Nanobody design against the putative N-acetyltransferase YtmI

Target, YtmI from Bacillales: MGKLAFYQATEDNVSEIKELTLKAYASIRDLGIHFAAATADDALVKKNINENICFYMKDEDATVATASIRMPWSPHHGPYEIPHIWWVAVDPQYKRKGYASKILDFVEQDYLAHQLHCPSVSLGTAKEHPWLADMYIKRGYQPVGEADLGKGHQTVYLEKLLLGTEYKKR

Starting nanobody: EVQLVESGGGLVQPGGSLRLSCVGSGRTISIYATGWYRQAPGQEPEFLARIFRNGIIVYADSVKGRFTISRDLAKSTVYLQMDYLKPEDTAVYYCNAYRGRGFSSAWGQGTQVTVSS

The predicted pose of the binder on its target:
């Protein structure tokens, strides 16, 4: 496995992130719930980059994964008063290489826990895809709620504690 | 309901000082860990400091020695004293309250700090 590198997207990366997103959705390899990803255009990707924190991961010269974070003060923040991961996509041609776990490890540990000292993070998954919730539970998330987001889209929300024992006490 | 309101931002010259306040509703400041973050346009959010329920304090390396977090439980307030301010400290400053188990969290609306001559 080559050396993985992580970057924060800027407006220069709009086309690159769009192509990755559309490729991932077409293969049903989206690790999060996001039906808008099937119709992502330059404007939607640019809006995400400008309003949120959008990371992408390279393996050598290839952009192989992306994940974004909606902060609690963002215009379209997540359902809780904590950072919310969304827009997780992995290039389907790199199946079985663990890239989803690697970009999530970076976002959860290297960025949110270590750099930002965020105590916890949330995300949402499609209720009709229970294996996604199971995968996140294995990563240390726990279910904390559900919502109907319209258009028949049911979402399970999950949360993971990132900082250690000082938050587990009463 | 946890509510936080920041205040104390404003325009200050380089080398100056400001003291930010974060007023919490009810018993928020005594029950939650309270932290400060900032974000400038086009920049990543940055953690600055946190005071935990038991009084332990953590600072980001970038502000150690210049910023001091403190609290006054009687006034339900957490402070961020910012000294030797530089233009790169210009940002919106947010306070945050976190309680363990992650099911309770709150953020203030933010207060603008501008360091400019």
């Amino acid at each position: 496995m080559g050396k993985l590198a992580f970057y924060q997207a800027t407006e220069d990366n709009v086309s690159e992130i769009k192509e990755l997103t559309l490729k991932a959705y077409a293969s049903i390899r989206d690790l999060g719930i996001h039906f808008a990803a099937a119709t992502a255009d330059d404007a939607l990707v640019k809006k995400n980059i400008n309003e949120n924190i959008c990371f992408y991961m390279k393996d050598e010269d290839a952009t192989v994964a992306t994940a974004s974070i909606r902060m609690p003060w963002s215009p379209h923040h997540g359902p809780y008063e904590i950072p919310h991961i969304w827009w997780v996509a992995v290039d389907p041609q790199y199946k079985r290489k663990g890239y989803a776990s690697k970009i999530l490890d970076f976002v959860e540990q290297d960025y949110l826990a270590h750099q930002l000292h965020c105590p916890s993070v949330s995300l949402g998954t499609a209720k009709e895809h229970p294996w996604l919730a199971d995968m996140y539970i294995k990563r240390g998330y726990q279910p904390v709620g559900e919502a109907d987001l319209g258009k028949g889209h049911q979402t399970v929300y999950l949360e993971k504690l990132l900082l250690g024992t000082e938050y587990k006490k009463r | 309901e946890v509510q936080l309101v920041e205040s104390g931002g404003g325009l200050v010259q380089p080398g100056g000082s400001l003291r930010l306040s974060c007023v919490g509703s009810g018993r928020t400041i005594s029950i939650y860990a309270t932290g400060w973050y900032r974000q400038a346009p086009g920049q990543e959010p940055e953690f600055l400091a946190r005071i935990f329920r038991n009084g332990i304090i953590v600072y980001a390396d970038s502000v150690k020695g210049r910023f001091t977090i403190s609290r006054d439980l009687a006034k339900s307030t957490v402070y961020l004293q910012m000294d030797y301010l530089k233009p790169e400290d210009t940002a919106v400053y947010y306070c945050n309250a976190y309680r363990g188990r992650g099911f309770s969290s709150a953020w203030g609306q933010g207060t603008q700090v501008t360091v400019s001559s």

Residues are numbered sequentially along each chain, without an antibody numbering scheme. Every structure and binding effect described here is predicted by computation, not measured.

The site includes the target's loop residues Met71 to Trp73 and Glu81, the stretch from Leu116 to Pro119, and the helical Tyr167. The nanobody's framework supplies much of the starting contact: Gln39, Pro45, Tyr94 and Trp107 gather around target Trp73, while Tyr37 and Phe47 meet target Leu116 and His117. CDR2 reaches target His117 and Tyr167, and CDR3 spans target Glu81, Pro119, Val144 and Tyr167. Each variant is built on and compared with the parent sequence, the best design up to that point.

1. A33S/R50V/S105G comes out far behind in the prediction, with no reliable binding pose. In the parent, CDR2 Arg50 hydrogen-bonds to the target's His117 backbone and Tyr167, CDR3 Ser105 bonds to the target's Glu81 backbone, and CDR1 Ala33 only grazes target Tyr167. Valine and glycine cannot supply those side-chain bonds, a plausible cost, though the edits cannot be judged separately.

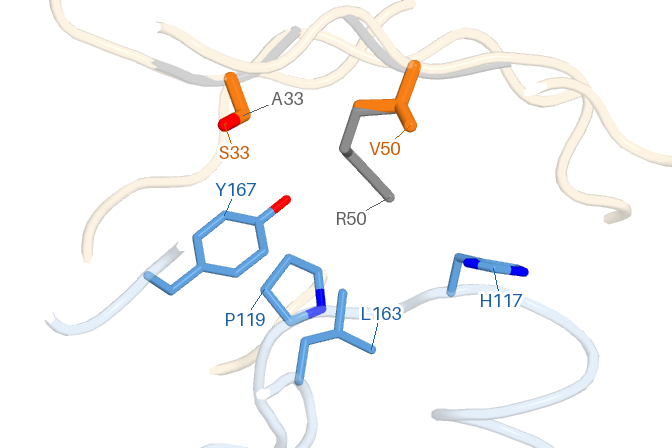
R50V and A33S overlaid on the parent's pose near target His117, Pro119, Leu163 and Tyr167, with old side chains gray, new ones orange and target residues blue. These views use one predicted model apiece and draw its polar contacts as dashes; the description keeps to bonds found in a majority of the models.

2. G102F sharply reduces predicted binding and leaves the placement uncertain. Gly102 in CDR3 only brushes target Glu159 and Leu161, so little direct contact is at stake. A bulky ring may restrict the shapes this loop can take.

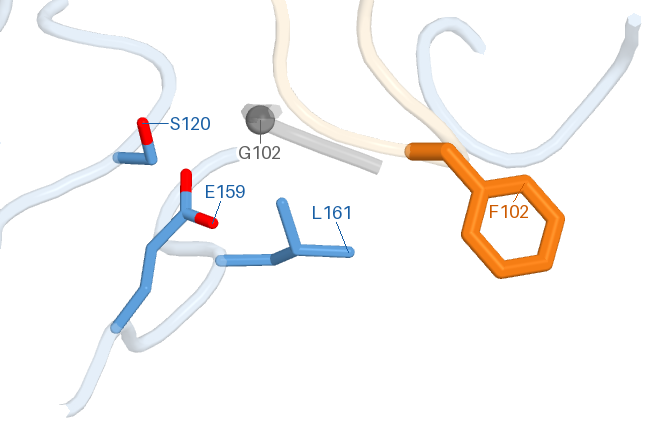
G102F overlaid on the parent's pose beside target Ser120, Glu159 and Leu161.

3. With V58E/S104R, predicted affinity rises. In CDR2, Val58 hardly reaches target His117, whereas the longer, polar Glu58 hydrogen-bonds to both His117 and Tyr167. In CDR3, Ser104 has no stable contact, but Arg104 lies against target Tyr80. Binder Glu44 also gains a bond to target Gln115, while binder Phe103 leaves target Val144. Either edit could account for the gain, and both are carried forward.

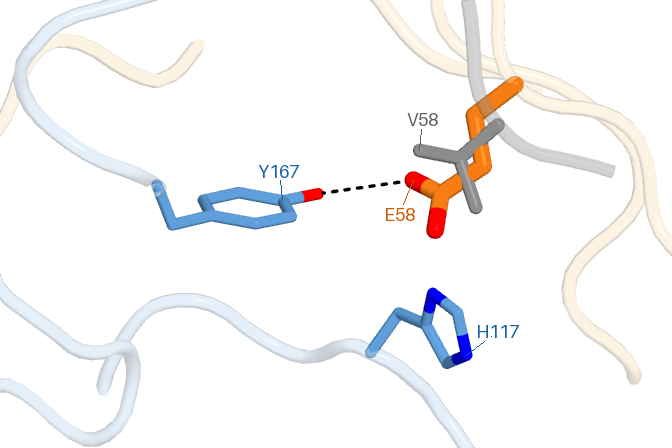
V58E with target His117 and Tyr167.

4. R99S/G102S lowers predicted affinity steeply, and the complex cannot be modelled with confidence. Neither CDR3 residue holds a steady contact with the target in the parent, so the contacts do not explain the loss. A change in loop shape is possible.

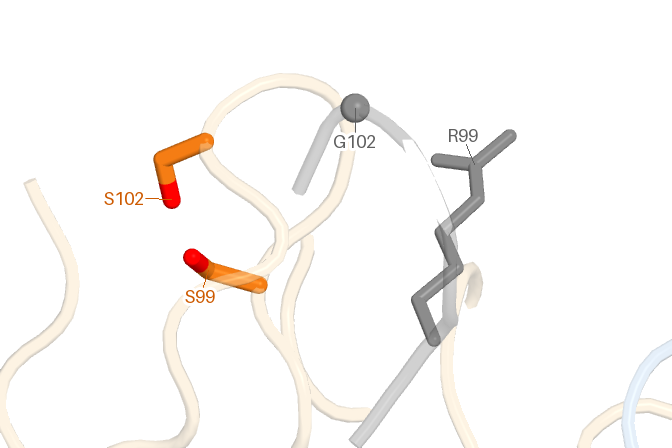
R99S and G102S overlaid on the parent's pose, with no target residue close enough to draw.

5. R53M falls far behind in the prediction and yields no dependable pose. Arg53 in CDR2 only skims target Arg170. Methionine keeps much of its length and removes its charge, but so faint a contact does not explain the result.

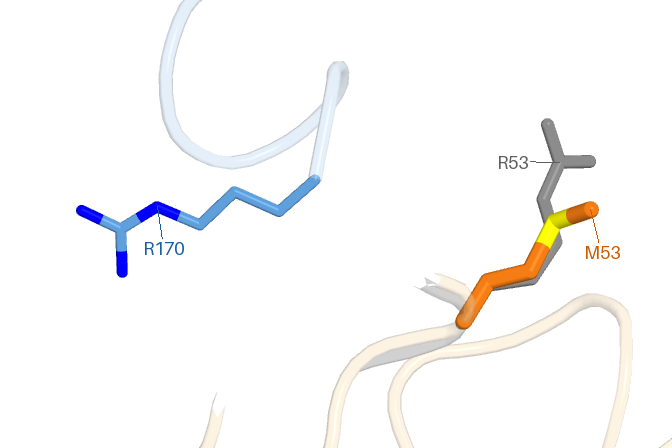
R53M overlaid on the parent's pose next to target Arg170.

6. F52H reduces predicted binding, and its pose is uncertain. Phe52 in CDR2 rests against target Tyr167 and Arg170. Histidine is also aromatic, but its smaller, more polar ring probably covers that surface less well.

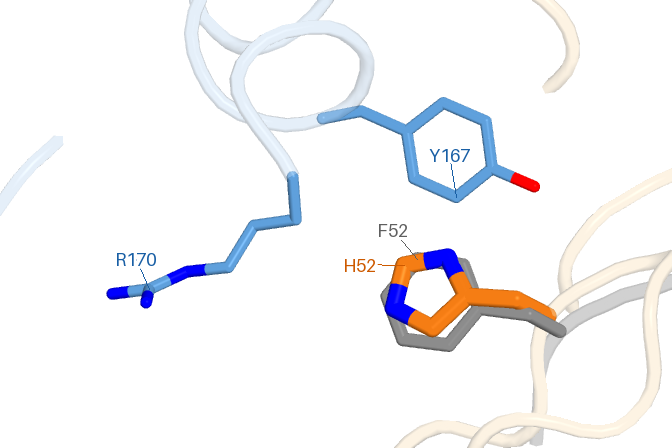
F52H with target Tyr167 and Arg170.

7. For R50N/N54S/Y98R, predicted affinity drops heavily and no convincing pose emerges. The edits disturb Arg50's bonds to target His117 and Tyr167, CDR2 Asn54's contact with target Arg170, and CDR3 Tyr98's packing against target Pro119 and Tyr167. Shortening two side chains and replacing a ring with a charge could each contribute.

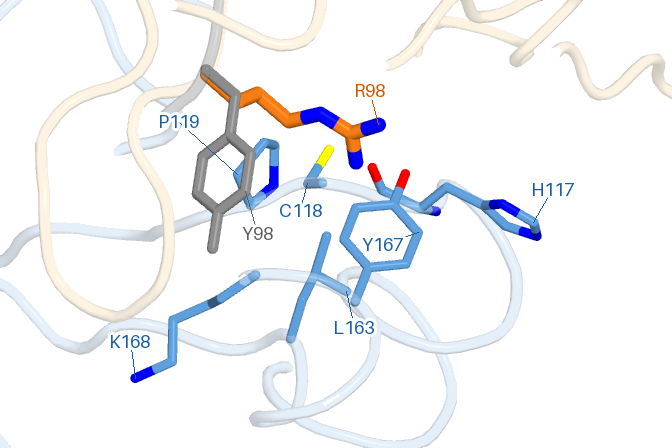
Y98R overlaid on the parent's pose among target His117, Pro119, Tyr167 and their neighbors.

8. F52W comes out far behind in the prediction, without a trustworthy pose. Tryptophan offers a larger ring system where Phe52 meets target Tyr167 and Arg170. Since histidine also loses ground, this spot seems to need both the size and the nonpolar character of phenylalanine.

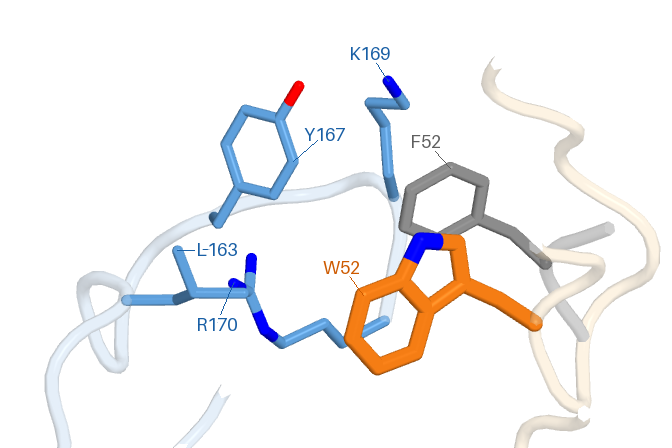
F52W with target Leu163, Tyr167, Lys169 and Arg170.

9. N96G improves predicted binding. Asn96, at the base of CDR3, just grazes target Pro119, and glycine makes no lasting contact. The gains lie elsewhere: binder Tyr37 meets target Trp73, Glu44 bonds to target Tyr111, and Arg53 bonds to the target's Lys169 backbone. Binder Gln39 and Pro45 lose their packing against target Trp73 and Leu116, respectively. Removing the side chain may let the nanobody settle differently. N96G joins the parent sequence.

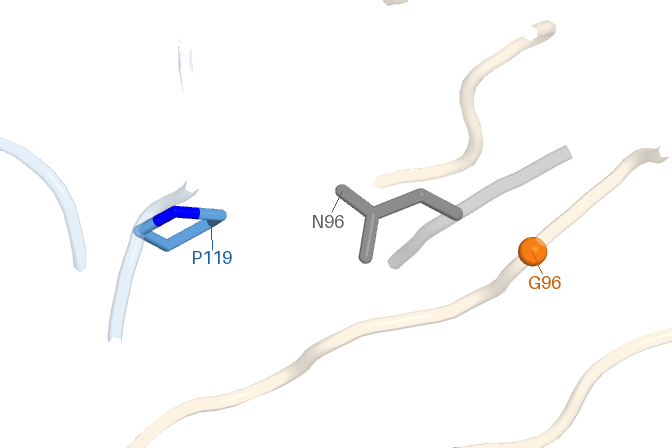
N96G near target Pro119.

10. Predicted affinity falls with N54K/R99K/G102F. Lys54 keeps little of Asn54's contact with target Arg170, perhaps because like charges repel, and Lys99 loses Arg99's faint touch on target Lys168. Phe102 does find room here, against target Gln142 and Val144, and binder Ile56 and Phe103 add packing. However, the bonds from binder Glu44 to target Tyr111, Arg50 to target Tyr167 and Arg53 to target Lys169 disappear. The added packing apparently does not make up for them.

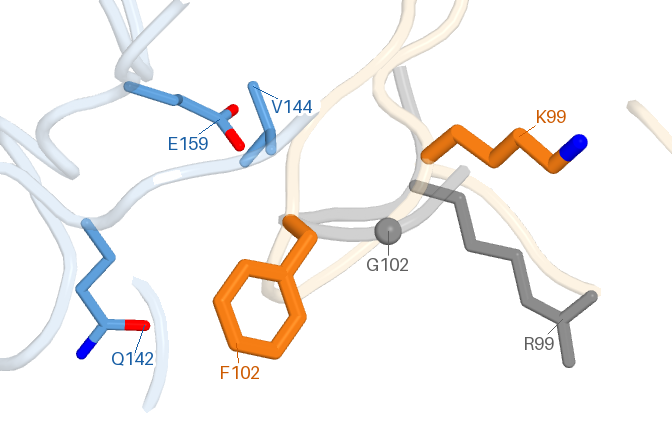
G102F and R99K with target Gln142, Val144 and Glu159.

11. G100D leaves predicted binding essentially unchanged. Gly100 in CDR3 skims target Lys168, and aspartate skims target Leu161 instead, forming no salt bridge to the lysine. A bond from binder Glu58 to target Tyr167 reappears without clear benefit, and the edit is not kept.

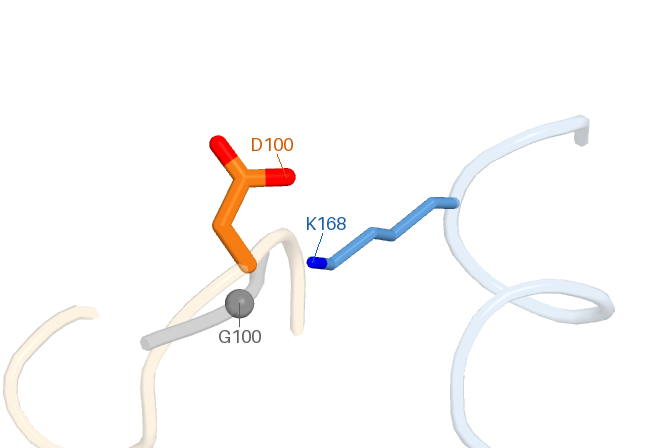
G100D near target Lys168.

12. G100S also comes out level in the prediction. Serine only brushes target Leu161, while binder Arg53 loses its backbone contacts with target Lys169 and Arg170. Position 100 appears to tolerate small polar side chains without profiting from them, and glycine stays.

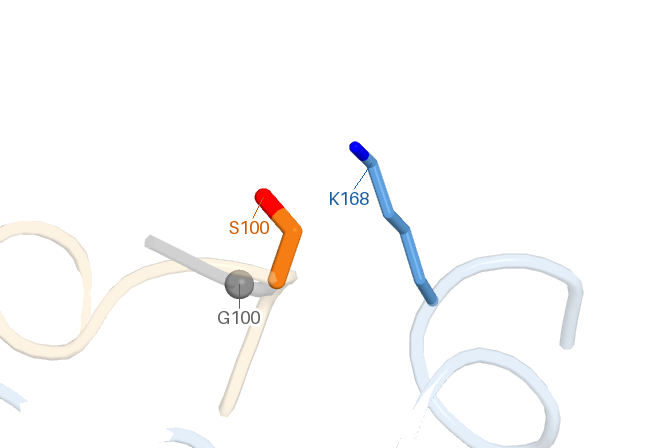
G100S near target Lys168.

13. R50L/R99Q/S105M greatly reduces predicted binding, leaving no reliable pose. Leucine cannot reproduce Arg50's bonds to target His117 and Tyr167. Methionine adds bulk where Ser105 sits against target Glu81, and glutamine replaces an arginine that scarcely reaches target Lys168. The lost Arg50 bonds are a likely cause, but are not isolated here.

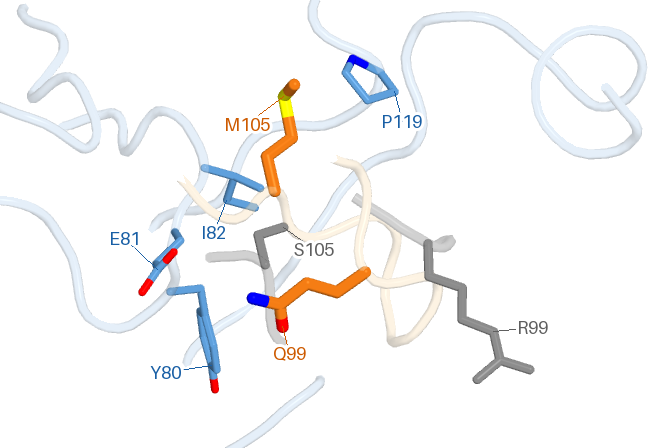
S105M and R99Q with target Tyr80, Glu81, Ile82 and Pro119.

14. R101E comes out ahead in the prediction. This happens even though CDR3 Arg101 hydrogen-bonds to target Gln142 and the Glu159 backbone and lies against Leu161, while Glu101 merely grazes target Lys168. Binder Phe103 gains packing against target Val144 and Glu159. A rearranged loop, or a more favorable charge near the lysine, may explain the gain, though no salt bridge forms. R101E is carried forward.

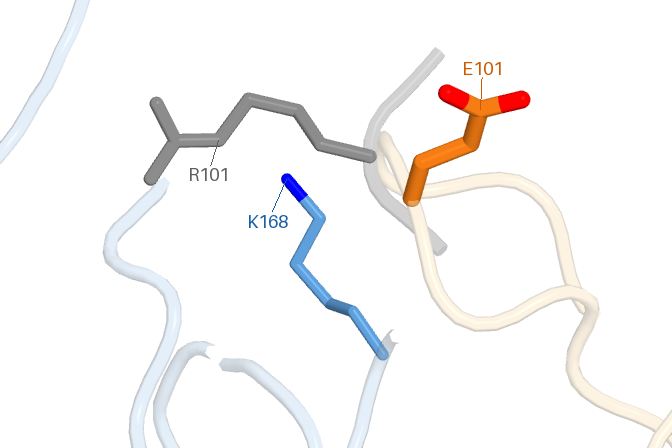
R101E near target Lys168, with the parent overlaid on the variant's pose.

15. G102N/F103W/A106R, all in CDR3, raises predicted affinity. Phe103 lies against target Tyr80, Val144 and Glu159; the larger Trp103 instead settles among target Pro119, Leu161, Tyr167 and Lys168, its backbone bonding to Ser120. Arg106 turns alanine's faint contact with target Glu81 into a salt bridge, while Asn102 stays as peripheral as glycine. Binder Arg104 gains a salt bridge to target Glu159, and Glu101's backbone bonds to target Lys168. Binder Glu58 now packs against target Tyr167 as Arg50 stops doing so. Burial of the tryptophan and charge pairing both plausibly help, and all three edits are kept.

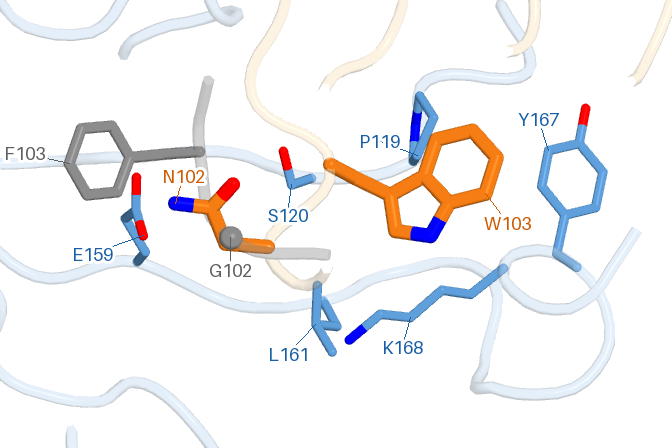
F103W and G102N with target Pro119, Ser120, Glu159, Leu161, Tyr167 and Lys168, the parent overlaid on the variant's pose.

16. R50K causes a large fall in predicted affinity, with no credible pose. Lysine preserves the positive charge but lacks the broad guanidinium group with which Arg50 bonds to both the target's His117 backbone and Tyr167. This lone edit suggests that hydrogen-bond geometry matters here, consistent with the earlier variants carrying valine, asparagine or leucine.

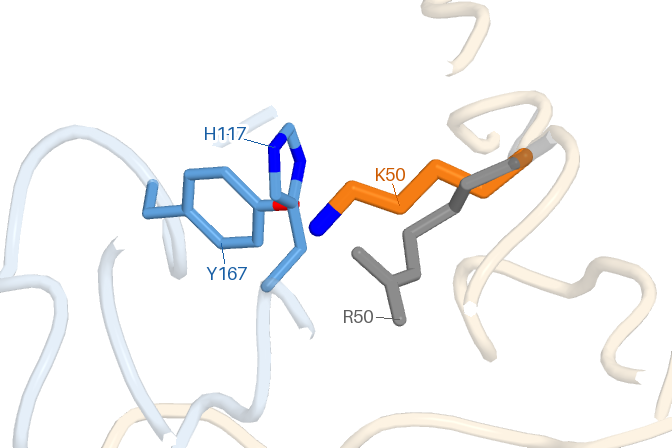
R50K overlaid on the parent's pose at target His117 and Tyr167.

17. F52D/G100Q/R106Y ends up far behind in the prediction. Asp52 gives up Phe52's contact with target Tyr167 and hardly touches Arg170, and Tyr106 loses the salt bridge to target Glu81. Binder Arg53 and Asn54 also lose contacts with the target's Lys169–Arg170 segment. Gln100 reaches further than glycine and bonds to the target's Tyr167 backbone, and binder Arg50 and Tyr98 add packing against that tyrosine, but these gains apparently cannot compensate.

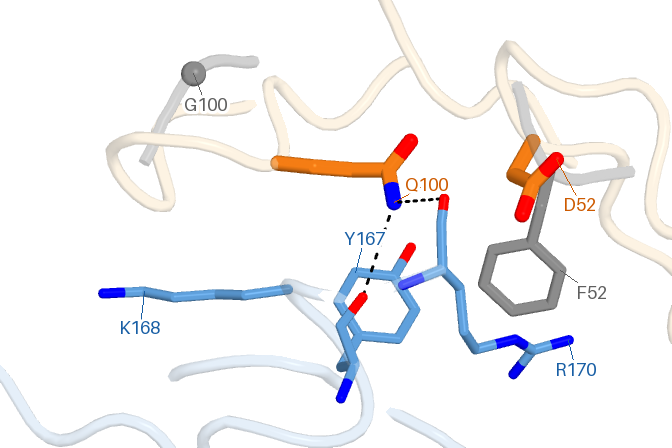
F52D and G100Q with target Tyr167, Lys168 and Arg170.

18. With F52L/N102K/S105M, predicted binding is much reduced and the pose is unresolved. Leucine is hydrophobic but lacks the flat ring that Phe52 lays against target Tyr167 and Arg170. Methionine cannot make Ser105's bond to the target's Glu81 backbone, and lysine lengthens a residue that only skims target Ser120, Glu159 and Leu161. Their separate effects are unknown.

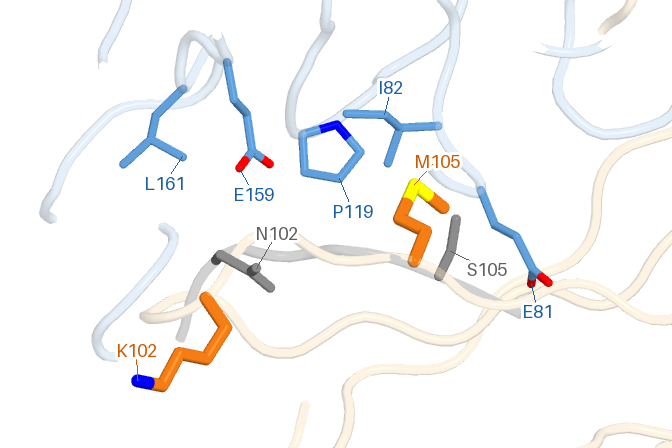
S105M and N102K with target Glu81, Ile82, Pro119, Glu159 and Leu161.

The best design overall is variant 15, which carries V58E/N96G/R101E/G102N/F103W/S104R/A106R. Its predicted binding is far better than that of the starting nanobody, and its interface is modelled with confidence.

Final sequence: EVQLVESGGGLVQPGGSLRLSCVGSGRTISIYATGWYRQAPGQEPEFLARIFRNGIIEYADSVKGRFTISRDLAKSTVYLQMDYLKPEDTAVYYCGAYRGENWRSRWGQGTQVTVSS

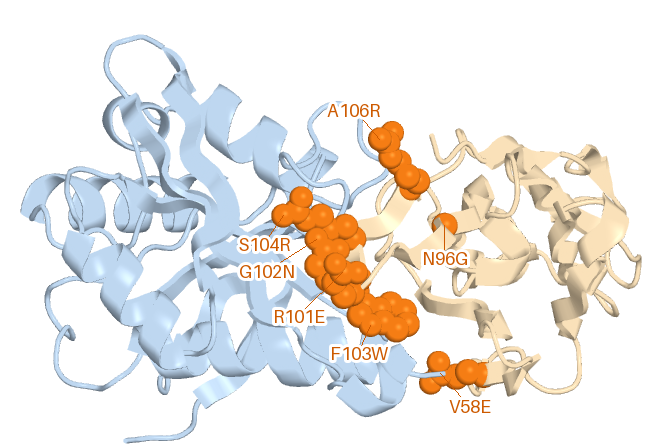
The whole final complex, with the target pale blue, the binder pale orange and side chains that differ from the start shown as orange spheres.

The predictions favor a binder that surrounds target His117 and Tyr167 with well-fitted side chains. The firmest preferences, supported by single edits, are for binder Arg50 as a hydrogen-bond donor and Phe52 as a nonpolar ring against target Tyr167 and Arg170. Arg53 is also worth keeping, for less clear reasons, and Glu58 adds hydrogen bonds to target His117 and Tyr167. The framework contacts around target Trp73 and Leu116 persist in the final design but are never edited.

In CDR3, the predictions favor glycine at 96 and glutamate at 101. With support only from combined edits, they also favor tryptophan at 103 against target Pro119 and Leu161, and arginines at 104 and 106 facing target Glu159 and Glu81. Tyr98 against target Pro119 and Ser105 bonding to the target's Glu81 backbone are best retained, while position 100 accepts small polar residues. The changes to avoid are replacements of Arg50 or Phe52, even conservative ones, and large side chains at 102 or 105, which appear only in variants predicted to bind more weakly.